User: The target is a putative gamma-glutamylcyclotransferase from Maribellus.

Target sequence: MQQVFVYGSLLFSEVVYALTGTSFPTQEGILHNFRRFAVCGADYPAVFPRTGSKVKGKLLQNVDSRSLEILKFYEGDEYECISATIHVKNKRTEALVFVWKGDAKLLNGNWDEKQFRETSLETYIQKIVPETRLAFEAWQARAFNPR

Starting minibinder: QSENERFVEDVASHLDALFGGSDDPKLLRIYRSFKRILSMGKAFLEADADLSAFRKLLRSRLEEARDYLRKNGADPDDLDELSDVIFN

Backbone model:
Amino acid sequence: MQQVFVYGSLLFSEVVYALTGTSFPTQEGILHNFRRFAVCGADYPAVFPRTGSKVKGKLLQNVDSRSLEILKFYEGDEYECISATIHVKNKRTEALVFVWKGDAKLLNGNWDEKQFRETSLETYIQKIVPETRLAFEAWQARAFNPR
Amino acid sequence: QSENERFVEDVASHLDALFGGSDDPKLLRIYRSFKRILSMGKAFLEADADLSAFRKLLRSRLEEARDYLRKNGADPDDLDELSDVIFN
């Protein structure tokens, strides 16, 4: 079982449930020395190291191995999954975080969570996530039955 | 290099040529949308998996891109080379 710190589209329980089929317990948390940026041309954000900055987000708790594989697949190759310290009130805990490893020049400005909810969330639920599930299931079926 | 790997590389190359230097936020959204599908596909293409679902996603995104270009006064035929790579 793992903890995953989320700060973008995965903040929305509808997205997480549509991807994993599971509702995880959550806590609010802070990731220090990172900043959440808008990604140029995208409706989703990215975190990237930035000394002195911090990111408010959520910890997804009790994430099973299969759900983590789906989340890694969803994030794709522009993000790296790393272990980091997350602050929850007066406590510290370890969690996995998806950190940007794409072109840093694409990171500019602040991501607007309210705007995402109002203009993008429905598309994610009705299109992006089902597309991801379809691709993941096809990939997993092939990997499970190697030739 | 497998045929599936070549296909993904050809799609990526055409996307980069069409959109990689753009400053237009809406064209960058189309570009990022395609790149997201390609990122999902790279892992299972190495396993020689069936690409039919992946191609269907690309075709759907191409149709959306053509509609976007048309509605915004641009030429959807700018996507013809990409369309040829995806369908041929």

Reply: All structures and binding outcomes here are computed predictions, not laboratory measurements.

User: How would Arg29Asn with Lys42Arg, both in the binder's second helix, change engagement with the target?

Reply: They weaken predicted engagement, so the starting design remains the template. Neither version has a reliable pose, leaving no contacts to explain the drop.

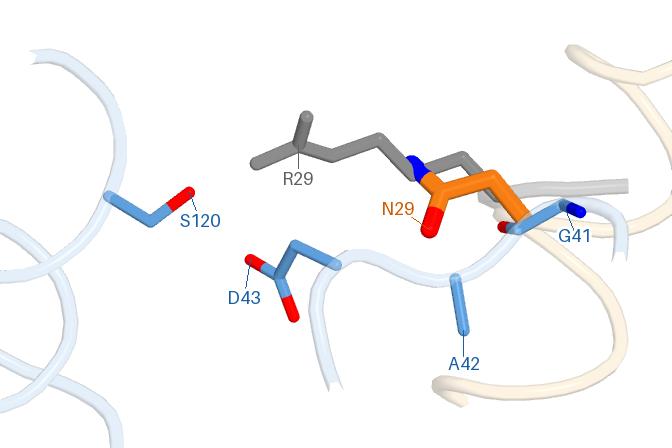
Arg29Asn near target Gly41, Ala42, Asp43 and Ser120, with the old side chain gray, the new one orange and target residues blue. Throughout, dashed lines are the polar contacts of just the one model drawn; the text counts only contacts that most of the models share.

User: Is Leu57Tyr, in the third helix, an upgrade?

Reply: No, a predicted downgrade, and it is dropped. Tyrosine is bulkier and more polar, but without a trustworthy pose the cause is unclear.

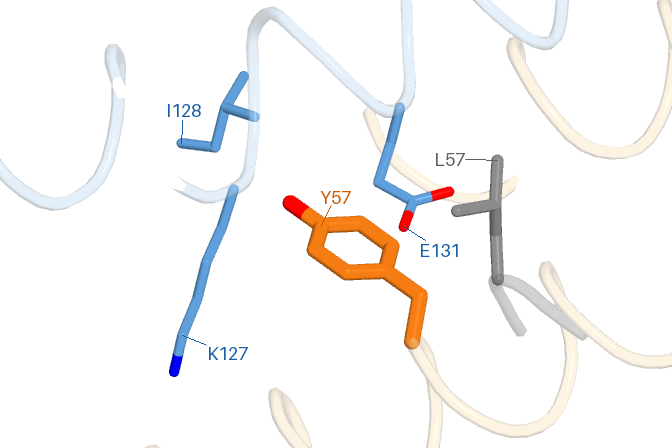
Leu57Tyr near target Lys127, Ile128 and Glu131.

User: Does Ser60Gly, in the same helix, weaken or strengthen binding?

Reply: Neither; predicted binding is about steady. The binder still has no settled placement, and the template stays.

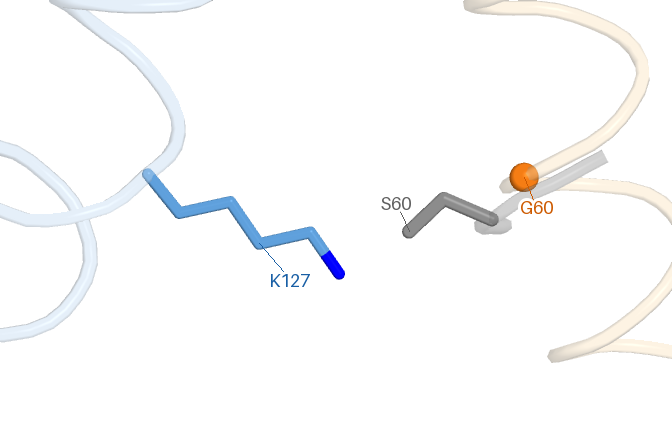
Ser60Gly near target Lys127.

User: True or false: compared with the template, Ala43Phe with Arg70Glu changes binding very little.

Reply: False; predicted binding improves, and both are kept. A credible pose appears, with Phe43 on the second helix lying against target Phe73 and Trp139 and hydrogen-bonding to Trp139 through its backbone. Glu70, on the third helix, makes no lasting contact. Aromatic packing is a plausible cause, though the changes are not separated.

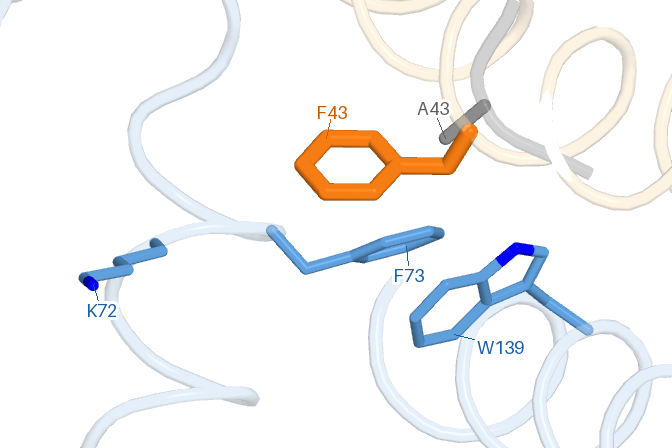
Ala43Phe with target Lys72, Phe73 and Trp139.

User: True or false: the Met40Lys variant binds less tightly than the template.

Reply: False; it is predicted to bind more tightly and becomes the template. Met40, on the second helix, rested against target Phe73 and Thr132. Lysine lies along Phe73 and Tyr74 and hydrogen-bonds to their backbone, apparently combining a greasy stem with a useful polar tip.

Elsewhere, binder Arg32 gains contacts with target Ala42 and Tyr44, and binder Ser39 forms a backbone hydrogen bond with target Asp77, which loses its salt bridge to binder Lys42.

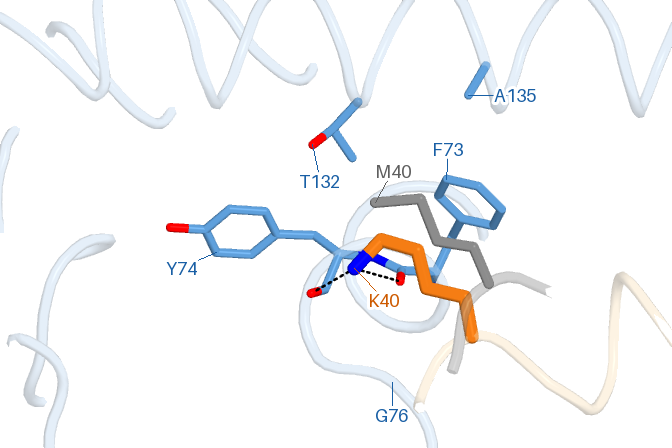
Met40Lys with target Phe73, Tyr74 and Thr132.

User: Could Ser39Asn with Leu57Ala give the binder a tighter hold?

Reply: No, the predicted hold is far looser, and both are discarded. Ser39 sat against target Gly76 and Asp77, and Leu57 against Glu131 and Ala135; now no dependable pose remains. Crowding at 39 or lost packing at 57 could be responsible.

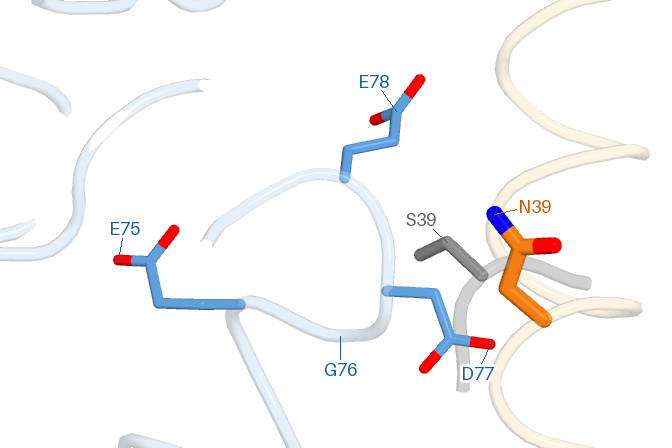
Ser39Asn beside target Glu75, Gly76, Asp77 and Glu78.

User: How would Leu28Met, in the second helix, change engagement?

Reply: Predicted engagement is essentially unchanged, so the template stands. Either side chain only grazes target Gly41, though binder Arg32 loses its contact with target Ala42.

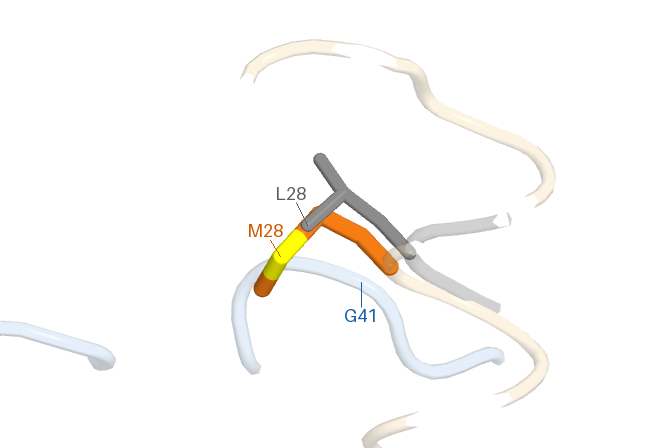
Leu28Met near target Gly41.

User: Is Arg32Met, one turn along, an upgrade?

Reply: No, a predicted downgrade, so Arg32 stays. It lay against target Gly41 and Ala42, hydrogen-bonded to Tyr44 and formed a salt bridge with Glu78. The variant docks differently, with Met32 against target Phe73 and Ala135. Arginine's polar contacts may help hold this particular template in place.

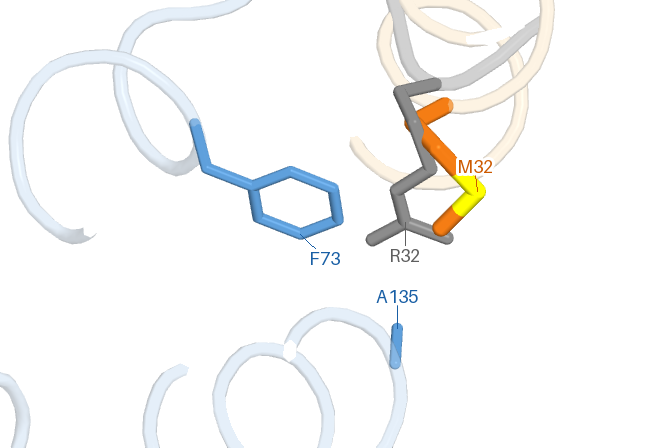
Arg32Met with target Phe73 and Ala135, the old binder laid onto the new pose.

User: Does Phe43Val weaken or strengthen binding?

Reply: It weakens predicted binding sharply and is dropped. The binder no longer docks convincingly. Short, branched valine probably cannot replace the ring's contact with target Phe73 and Trp139, and it is also less suited to a helix.

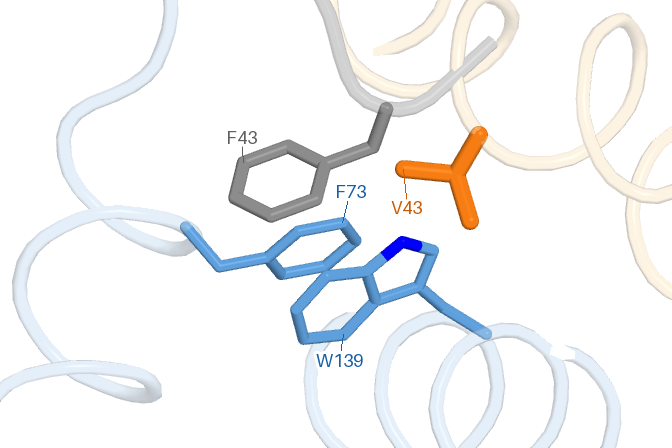
Phe43Val with target Phe73 and Trp139.

User: True or false: combining Arg29Lys, Phe43Leu, Asp50Asn and Leu57Ile changes binding very little.

Reply: False; predicted binding deteriorates greatly, and none is kept. In the template, Arg29 pairs with target Asp43 and hydrogen-bonds to Ser120, loop residue Asp50 touches target Arg142, and Phe43 and Leu57 provide packing. The variant has no reliable pose. Losing the ring at 43 fits the previous round, but any of these changes could contribute.

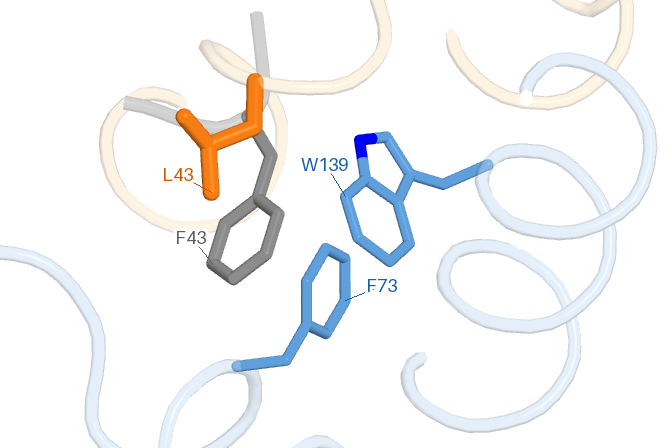
Phe43Leu with target Phe73 and Trp139.

User: True or false: a variant with Arg36Phe, Lys42Pro, Asp48Asn and Ala49Arg binds less tightly than the template.

Reply: False; predicted binding is tighter, and all four carry forward. On the second helix, Arg36 touched target Tyr44 and paired with Glu75, whereas Phe36 nestles against hydrophobic Tyr74 and Ile128. Pro42 rests on target Asp77, which lysine only brushed.

In the binder's loop, Asn48 gives up a faint contact with target Arg147. Arg49 lies along target Trp139 and hydrogen-bonds to its backbone, where alanine hardly reached. Binder Phe44 gains target Ala135 and Ala138, while binder Ala53 and Leu57 lose Ala135. Added hydrophobic contact may help, but no single change can take the credit.

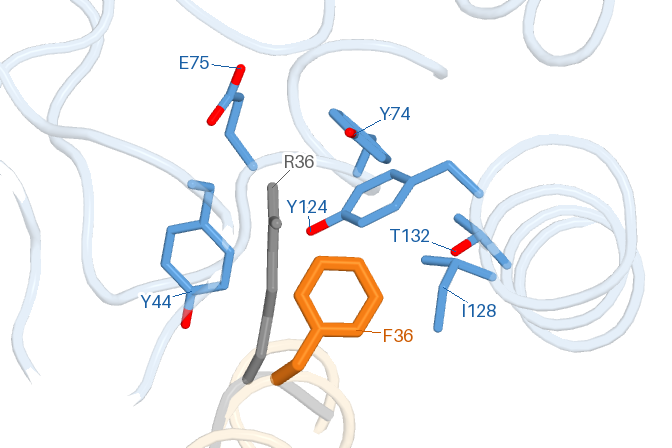
Arg36Phe with target Tyr44, Tyr74, Glu75 and Ile128.

User: Could Ser39Val give a tighter hold?

Reply: No, a much looser predicted hold, with no settled pose, so serine stays. Its hydrogen bond to target Asp77 uses only backbone atoms, so a larger side chain may simply prevent the close approach to Gly76. That would also fit the earlier Asn39 variant.

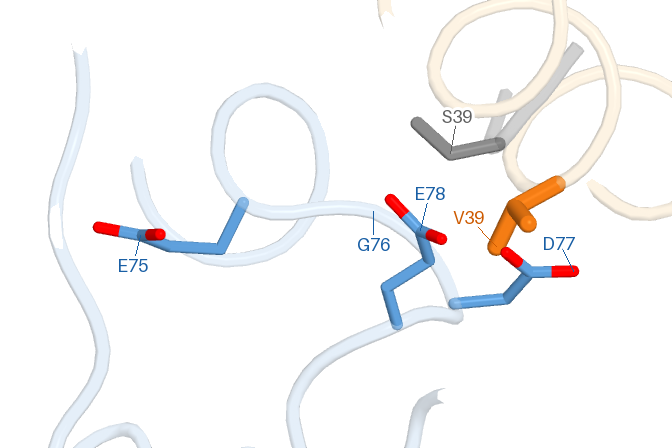
Ser39Val beside target Gly76 and Asp77, the variant laid onto the earlier design's pose.

User: How would Ala53Val, in the third helix, change engagement?

Reply: It strengthens predicted engagement and joins the template. Alanine only skimmed target Ala138, while valine meets Leu134, Ala135 and Ala138. Its extra methyl groups seem to fill a gap against this nonpolar face of a target helix.

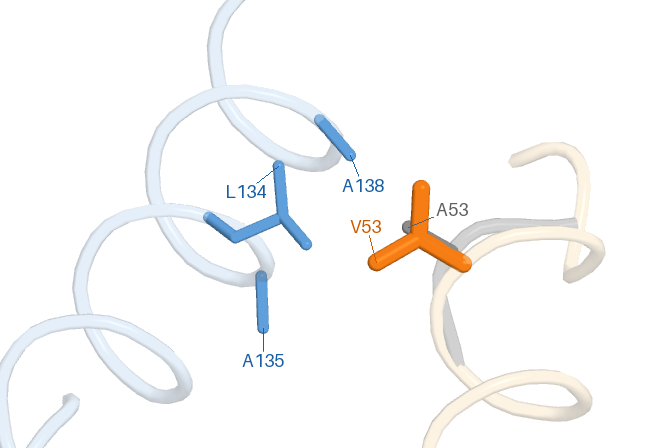
Ala53Val with target Leu134, Ala135 and Ala138.

User: Is Leu28Met an upgrade on this template?

Reply: No, more of a predicted sidegrade, and it is not adopted. Leucine now contacts target Cys40 and Gly41, and methionine only Cys40. Either hydrophobic side chain seems adequate here.

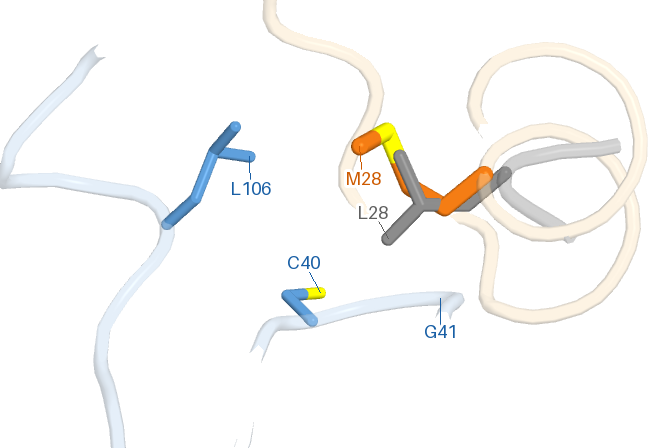
Leu28Met with target Cys40, Gly41 and Leu106.

User: Do Leu28Met, Arg32Met, Lys56Met and Ser60Arg together weaken or strengthen binding?

Reply: They strengthen predicted binding and form the new template. Met28 again keeps only target Cys40. Met32 gives up arginine's bonds to target Tyr44 and Glu78, but retains Gly41 and Ala42 and reaches Leu106. Binder Phe36 gains target Tyr44.

On the third helix, position 56 still only brushes target Leu134, while Arg60 forms a salt bridge with target Glu131, which serine scarcely touched. Met32 fared worse alone on an earlier template, so its effect may depend on its surroundings. The individual contributions remain unresolved.

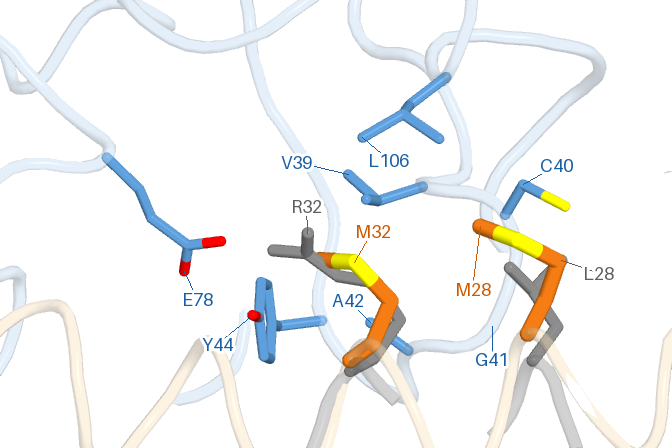
Arg32Met and Leu28Met with target Cys40, Gly41, Ala42, Tyr44, Glu78 and Leu106.

User: True or false: combining Met32Arg, Lys35Phe, Arg60Pro and Arg61Pro changes binding very little.

Reply: False; predicted binding deteriorates steeply, no credible pose survives, and the template stays. Met32 touched target Gly41, Ala42 and Leu106, and Lys35 grazed Glu78. Arg60 and Arg61 both paired with target Glu131, though Arg61 also sat near positively charged Lys127. Adjacent prolines remove those salt bridges and probably disrupt the third helix, making them the likeliest, though unproven, cause.

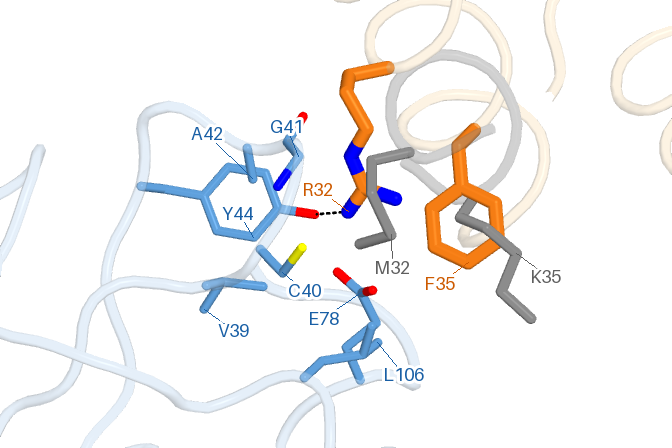
Met32Arg and Lys35Phe with target Gly41, Ala42, Glu78 and Leu106.

User: Which design is best overall, and what does this target want from a binder?

Reply: The template that gained Met28, Met32, Met56 and Arg60 is best, with a confidently modelled interface and far better predicted binding than the start.

Final sequence: QSENERFVEDVASHLDALFGGSDDPKLMRIYMSFKFILSKGPFFLEANRDLSVFRMLLRRRLEEARDYLEKNGADPDDLDELSDVIFN

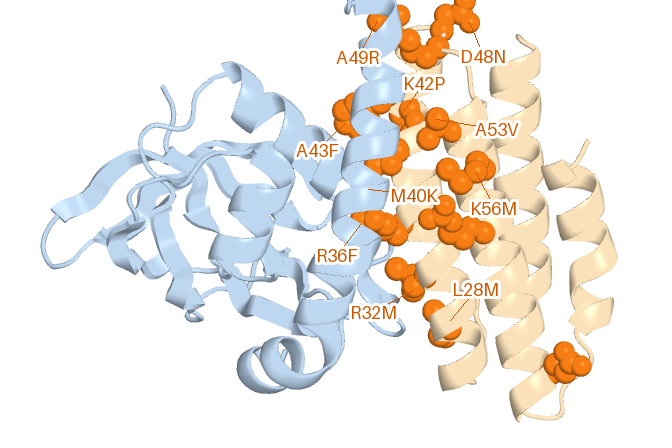
The final complex, target pale blue and binder pale orange, with side chains that differ from the start as orange spheres.

The predictions favor an aromatic core on the binder's second helix: Phe43 and Phe44 against target Phe73 and Trp139, and Phe36 against Tyr44, Tyr74 and Ile128. Single changes support phenylalanine at 43, small serine at 39 beside target Gly76, lysine at 40 reaching the backbone of target Tyr74, and valine at 53 against target Leu134, Ala135 and Ala138.

Less individually established are hydrophobic residues at 28 and 32 along target Cys40 to Ala42, Arg49 against target Trp139, and complementary charges on the third helix, where Arg60 and Arg61 pair with target Glu131 and Glu64 with target Lys127.

The predictions argue against enlarging position 39, losing the ring at 43 and, more tentatively, placing prolines at 60 and 61.